Interviewer: How does the starting minibinder sit on its target, a DUF1269 domain-containing protein from Microbacterium?

The target is: MPRELGDVQILVVRIGSDRPSPALLESLLRQVESSTVQLLDFFLLHRRSEGGYDLTEIDEAEFSLAGLSLQIAGLVGSDDARRIAMELPVGAWAAVVLVEPMWFAQLSSDLARLGHPLIGTYSVSAATANAVWERARRRT

The starting binder is: GMSVEEKLKELKKEFRKFVKKFKELMEKAGGDPEKLRKLRKDVLYVIAAYLRLIIDIIEEDEKNQ

Modelled complex:
Amino acid sequence: MPRELGDVQILVVRIGSDRPSPALLESLLRQVESSTVQLLDFFLLHRRSEGGYDLTEIDEAEFSLAGLSLQIAGLVGSDDARRIAMELPVGAWAAVVLVEPMWFAQLSSDLARLGHPLIGTYSVSAATANAVWERARRRT
Amino acid sequence: GMSVEEKLKELKKEFRKFVKKFKELMEKAGGDPEKLRKLRKDVLYVIAAYLRLIIDIIEEDEKNQ
Repeated sequence: MPRELGDVQILVVRIGSDRPSPALLESLLRQVESSTVQLLDFFLLHRRSEGGYDLTEIDEAEFSLAGLSLQIAGLVGSDDARRIAMELPVGAWAAVVLVEPMWFAQLSSDLARLGHPLIGTYSVSAATANAVWERARRRT
Repeated sequence: GMSVEEKLKELKKEFRKFVKKFKELMEKAGGDPEKLRKLRKDVLYVIAAYLRLIIDIIEEDEKNQ
């Protein structure tokens, strides 16, 4: 059977004077090479005045030469891209990176095969988690 | 002068020439892991430069409006 996608994350990486640097791409490459994530898509968004936006892609073949294969380019539709771009300040740039976290995909798949499928997930912010952790340490 | 669209087209043509050269160099590396790693790093730098130049072209056009 063909592999099904697990949960996917859309990362919106603000780019200002930090411009897309080799460091950004190197960090992403390390995660892909270690199989920590599967890279699905990558593109630039630019918020224009007057409510417009620009979307810029690199061809998948060029990313592949760097070791950054895009598995499902175009997964983010135009309506979603517009929604993301409208959340940016006017004039701002962002890189949009779509990944599948492989640790989660593997755990999800294993649990389902064992008869224990996940029925829900939700996130706790780092700030909240650390506040709780601090309170717990003080009690003991 | 050249329009934004023409500037971006010319930039993409030059980027593709660089990528073609790296593809040829990778083929000549014959599967040598160290040579391939160095070439991939160079491709990453070229991609980063290409993306930066796209940003520069679009921002320059916005300044002139």

Designer: All structures and outcomes here are computed, with changes in binding judged from predicted interfaces rather than measured. The binder's first helix lies against target I58, E62 and L65. Its second runs from target L25, L29 and A66, past P22 and R19, to W93. This design is the initial baseline.

Interviewer: What happens with the binder mutant V43L/R52D/E59D?

Designer: It ranks higher and becomes the baseline. Binder L43 touches target L65 and A66, as the valine does. R52D removes a positive charge beside target R19, while binder D59 gains a salt bridge to that arginine and keeps the hydrogen bond to target W93. Better charge matching plausibly helps, though no swap is tested alone.

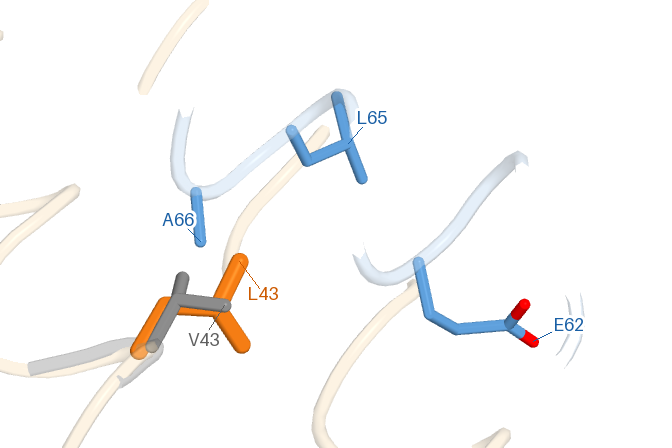
V43L beside target E62, L65 and A66, with the old side chain gray, the new one orange and target residues blue. These views use one predicted model apiece and draw its polar contacts as dashes; only those that persist from model to model count as bonds in the text.

Interviewer: And Y45R/A48G?

Designer: It ranks about the same, so the baseline stays. Binder position 45 trades packing on target P22 and E26, and a hydrogen bond to E26, for a salt bridge with E26. Glycine at 48 largely gives up alanine's contact with P22. A gain and a loss may cancel.

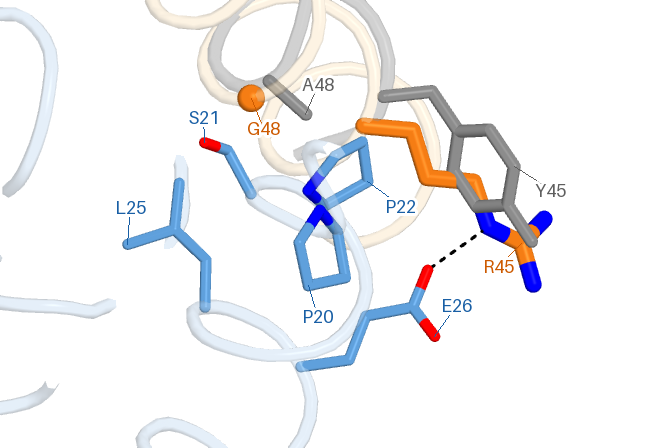
Y45R/A48G near target S21, P22, L25 and E26.

Interviewer: How does K41R/L44R fare?

Designer: It ranks far lower, with no reliable binding pose. In the baseline, binder K41 only grazes target E26, but binder L44 nestles among target L25, E26, L29, A66 and L68. Putting a charge into that mostly hydrophobic patch is the likelier problem.

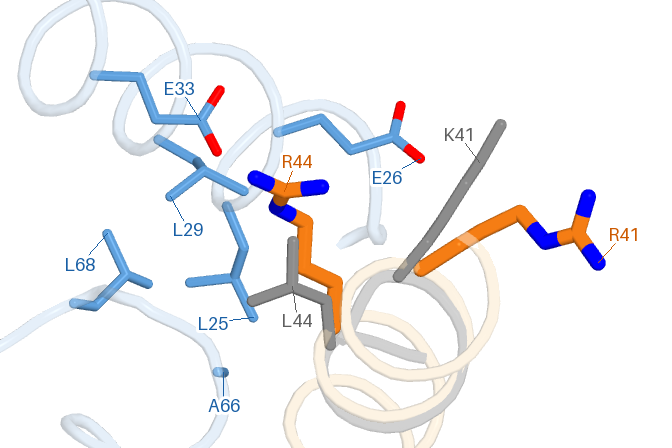
K41R/L44R laid onto the baseline pose, with target L25, E26, L29 and L68.

Interviewer: What about K12E/A48T?

Designer: This mutant ranks far worse, and its placement is uncertain. Binder K12 has a salt bridge with target D59, which glutamate would repel. Threonine also adds a branch where binder A48 meets target P22. Either could be responsible.

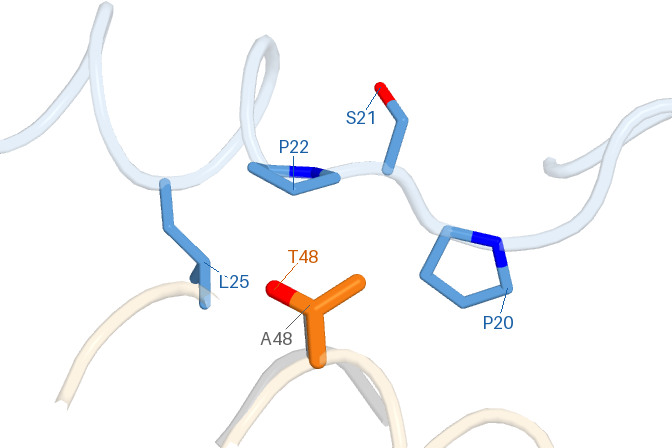
A48T on the baseline pose, near target S21, P22 and L25.

Interviewer: Where does R40Y/A48Y rank?

Designer: Far lower, without a dependable pose. Binder R40 normally rests on target A66, and binder A48 on target P22. I suspect a tyrosine ring cannot fit the alanine's space, although the swap at 40 may contribute.

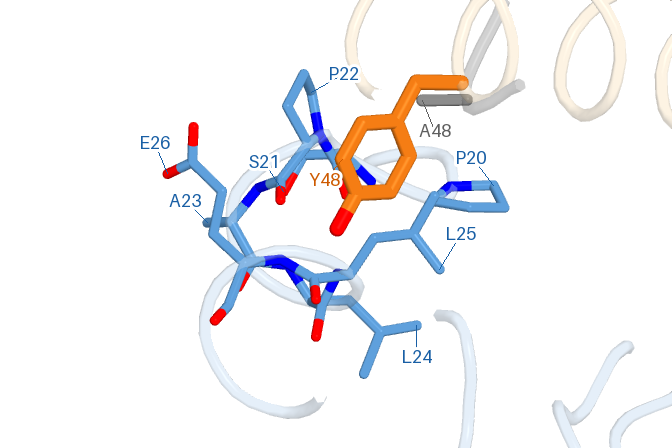
A48Y on the baseline pose, beside target P20 through E26.

Interviewer: What does D56E/D61H do?

Designer: The ranking is essentially unchanged, and neither swap is kept. Binder D56's salt bridge to target R19 goes, as does binder D61's glancing contact with target R48. Neither replacement holds a contact, which suggests those interactions are dispensable.

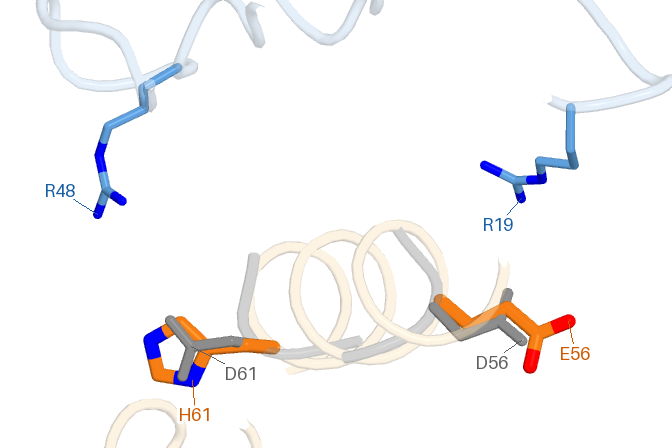
D56E/D61H with target R19 and R48.

Interviewer: And A48G/D52Y?

Designer: That ranks far worse, with no trustworthy pose. It removes the methyl group against target P22 and replaces the acid beside target R19 with a bulky ring. Glycine is tolerated alongside Y45R, so suspicion falls on the tyrosine or the combination.

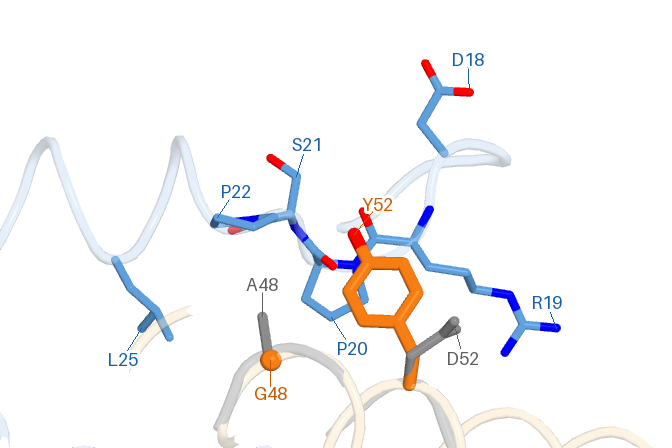
A48G/D52Y on the baseline pose, with target R19, S21 and P22.

Interviewer: How about F15K/Y45R?

Designer: It ranks better, and both swaps carry forward. Binder F15 lies against target I58 and E62; lysine keeps the E62 contact and adds a salt bridge to it. Binder R45 again pairs with target E26. Elsewhere, binder D52 gains hydrogen bonds to target S21, while binder R16 loses its bridge to target D59 and some hydrophobic packing goes. Matching the target's acids seems to outweigh those losses.

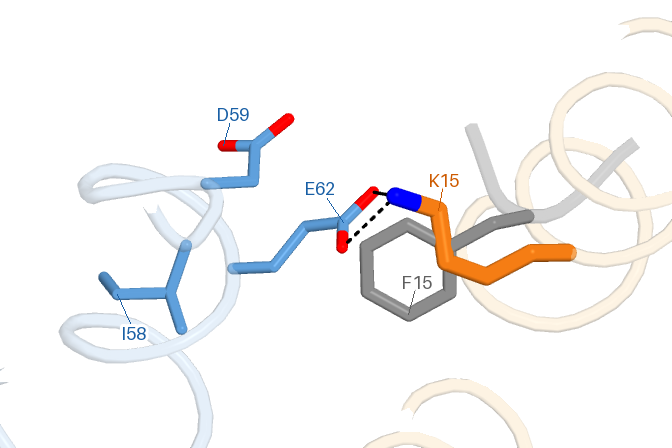
F15K near target I58, D59 and E62.

Interviewer: What comes of V19G/K23Y/D52Q?

Designer: It ranks far lower and cannot be placed reliably. The swaps alter binder V19 against target E62, binder K23 against target L65, and binder D52, which hydrogen-bonds to target S21. Glycine may also loosen the helix, but the causes cannot be separated.

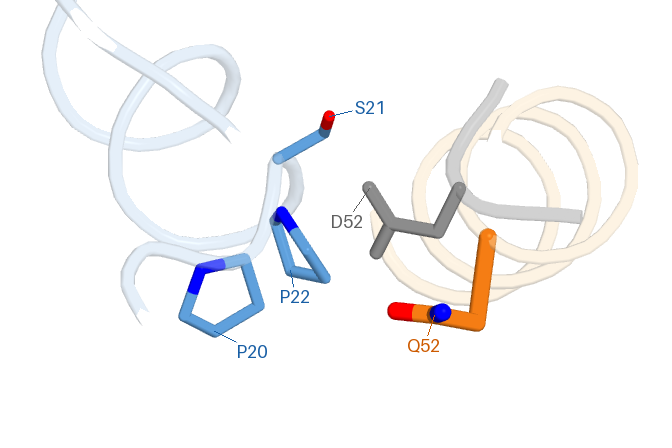
D52Q on the baseline pose, beside target P20, S21 and P22.

Interviewer: And I47L/I54M?

Designer: This one ranks higher and is the new baseline. Binder L47 keeps isoleucine's contacts with target E62 and F63. Where binder I54 only brushes target W93, methionine settles against both W93 and T56. Its longer reach may explain the gain, though leucine could also fit better.

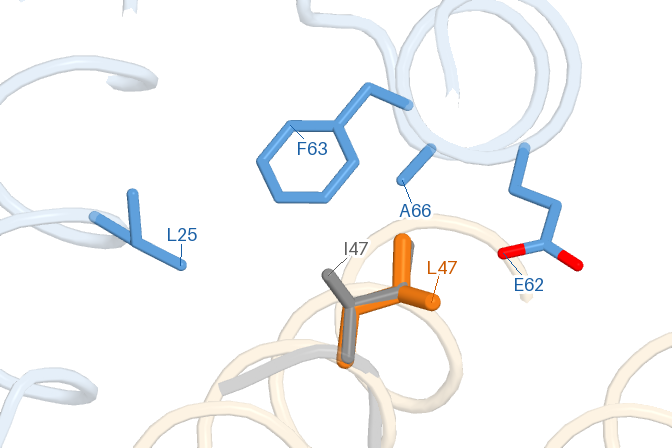
I47L among target L25, E62, F63 and A66.

Interviewer: How does L44F/D59E do?

Designer: It ranks far worse, leaving the pose unresolved. Phenylalanine may crowd the patch around target L25 and L29 that binder L44 occupies. Binder D59 hydrogen-bonds to target W93, but so does glutamate in the starting design, making the ring the stronger suspect.

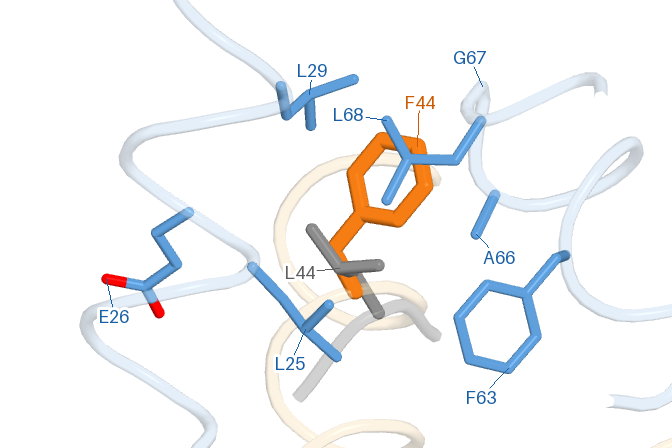
L44F on the baseline pose, among target L25, L29, A66 and L68.

Interviewer: What about R45D/I55E?

Designer: The mutant ranks far lower, with no convincing pose. Aspartate would face target E26 with a like charge in place of a salt bridge. Glutamate would put a charge where binder I55 lies against target I15 and W93. Both look unfavorable.

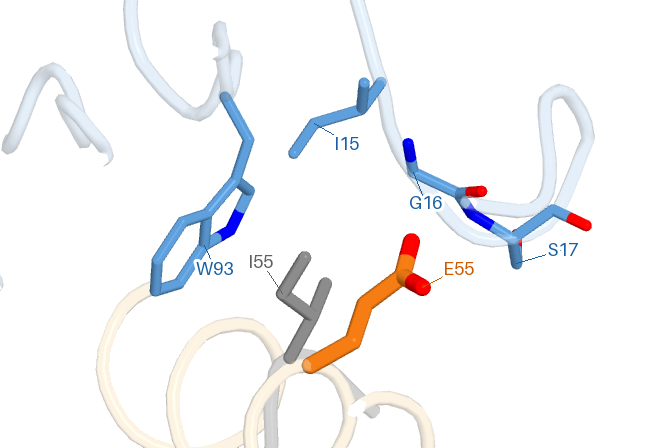
I55E on the baseline pose, near target I15, G16 and W93.

Interviewer: Where does R16K/L44V/L51I land?

Designer: It ranks higher, so all three swaps join the baseline. Binder K16 forms salt bridges with target D59 and E62, whereas the arginine hardly reaches E62. Binder V44 keeps target L25, E26 and L29 but lets go of A66 and L68. Binder I51 turns several faint contacts into packing on target L44. Binder A48 also gains target L25, while binder M54 loses target T56. The credit could lie with charge, fit or both.

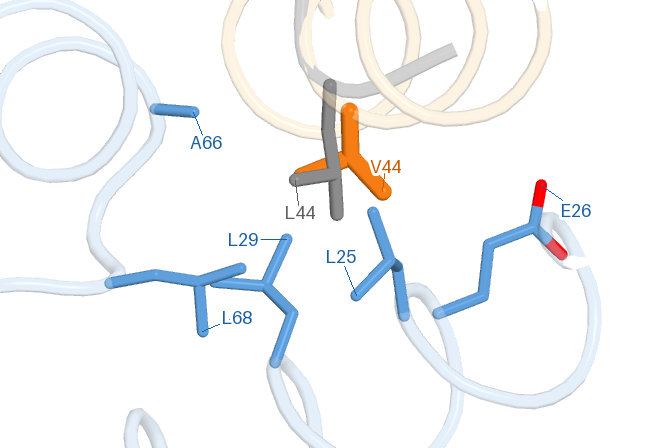
L44V with target L25, E26, L29, A66 and L68.

Interviewer: And M26F/A49N?

Designer: It ranks far worse, and no pose is well supported. Binder M26 leans on target L65, where a rigid ring may fit poorly. Binder A49 has no lasting target contact, but asparagine is less favorable in a helix than alanine.

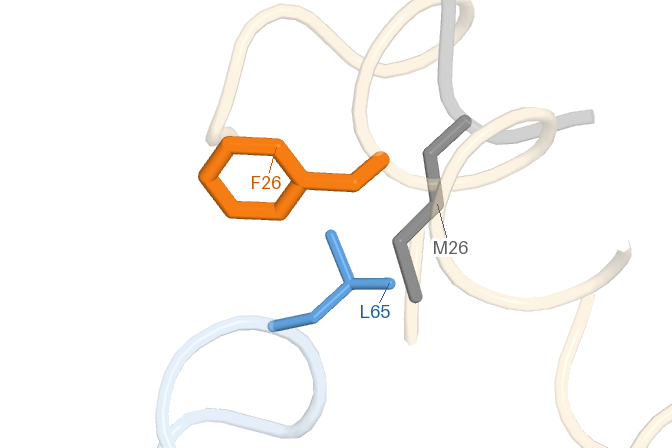
M26F on the baseline pose, beside target L65.

Interviewer: What happens with K23R/M26F/A48G?

Designer: That ranks far lower, again without a reliable pose. Binder K23 and M26 both touch target L65, and binder A48 now sits against target S21, P22 and L25. The mutant could be disturbing both patches at once.

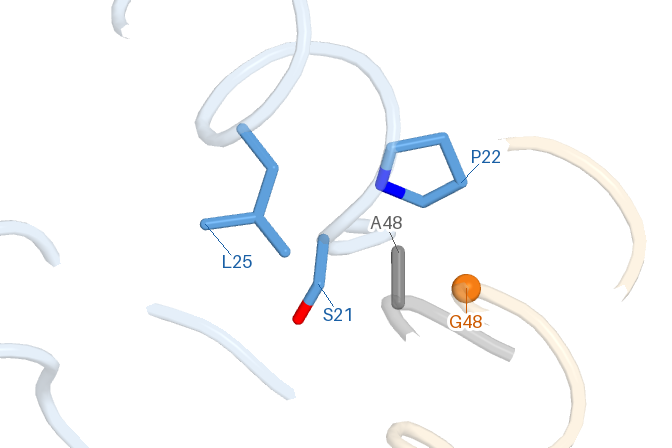
A48G on the baseline pose, with target S21, P22 and L25.

Interviewer: How about K21E/K35Q/I51Y?

Designer: It ranks about level, and the baseline stands. Binder positions 21 and 35 make no persistent target contact before or after. Tyrosine at 51 keeps target L44 and adds target I58, while binder A48 loses target L25. There seems to be room for a ring, without a clear benefit.

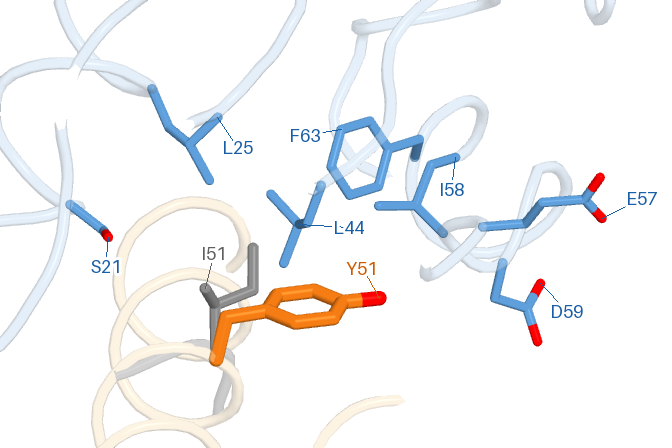
I51Y near target L25, L44, I58 and F63.

Interviewer: And K41Y/A49N?

Designer: It ranks far worse, with its placement in doubt. The contacts don't explain this: binder K41 merely skims target E26 and L29, and binder A49 holds no contact. Both mutants containing A49N drop sharply, which suggests a cost to the helix without proving one.

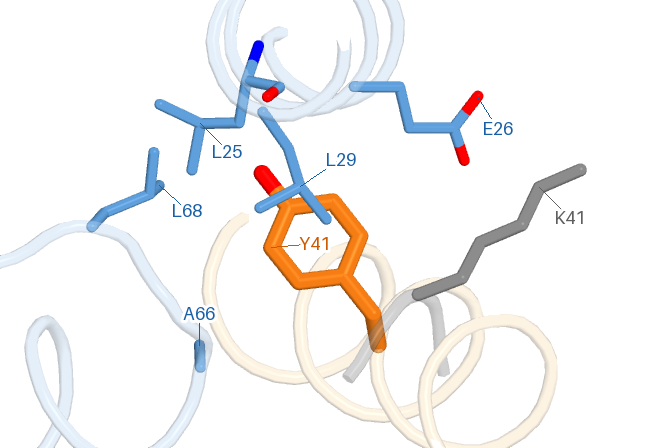
K41Y on the baseline pose, near target E26 and L29.

Interviewer: What does K13R/A48G do?

Designer: It ranks far lower and has no dependable pose. K13R is a conservative swap at a position without a stable target contact, so glycine is the likelier cause. It removes packing against target S21, P22 and L25 and makes the helix more flexible. Its tolerance in an earlier baseline, where alanine rests only on P22, suggests the cost depends on context.

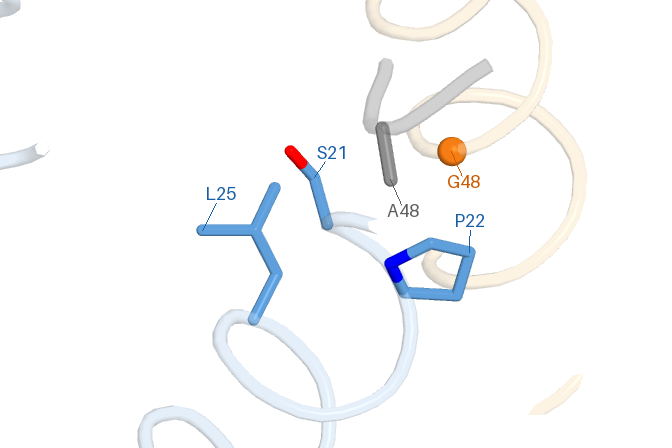
A48G on the baseline pose, beside target S21, P22 and L25.

Interviewer: Which design comes out best overall?

Designer: The baseline carrying F15K/R16K/V43L/L44V/Y45R/I47L/L51I/R52D/I54M/E59D. It ranks far higher than the start, and its interface is predicted with confidence.

Its sequence is: GMSVEEKLKELKKEKKKFVKKFKELMEKAGGDPEKLRKLRKDLVRVLAAYIDLMIDIIDEDEKNQ

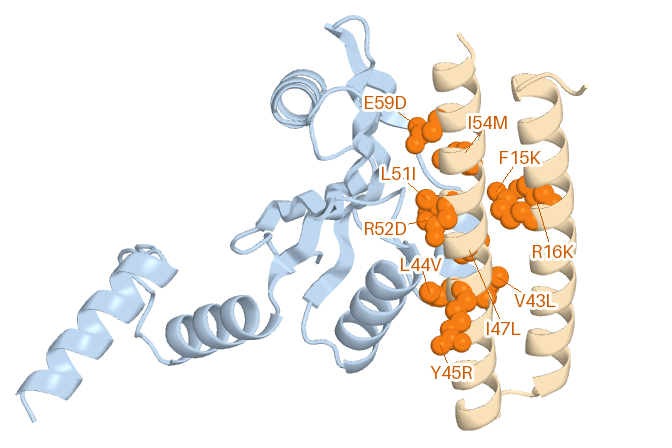
The final complex, with the target pale blue, the binder pale orange and side chains that differ from the start as orange spheres.

Interviewer: So what does this target want from a binder?

Designer: The predictions favor a hydrophobic face on the second helix, bordered by matching charges, though the swaps come in groups and individual preferences are inferred. Binder L43 and L47 cover target F63, L65 and A66, binder V44 meets target L25 and L29, and binder I51 meets target L44. Binder M54, I55 and I58 gather around target W93. Alanine at 48 suits the close approach to target P22, and binder K23 and M26 cover target L65.

Around that face, they favor positive side chains at binder 15, 16 and 45, facing target E62, D59 and E26. Aspartates at binder 52 and 59 supply hydrogen bonds to target S21 and W93.

They argue against arginine or an aromatic ring at binder 44, anything larger than alanine at 48, and usually glycine there too. Acids at 45 and 55, replacements for D52, phenylalanine at 26 and asparagine at 49 also appear only in designs that rank lower.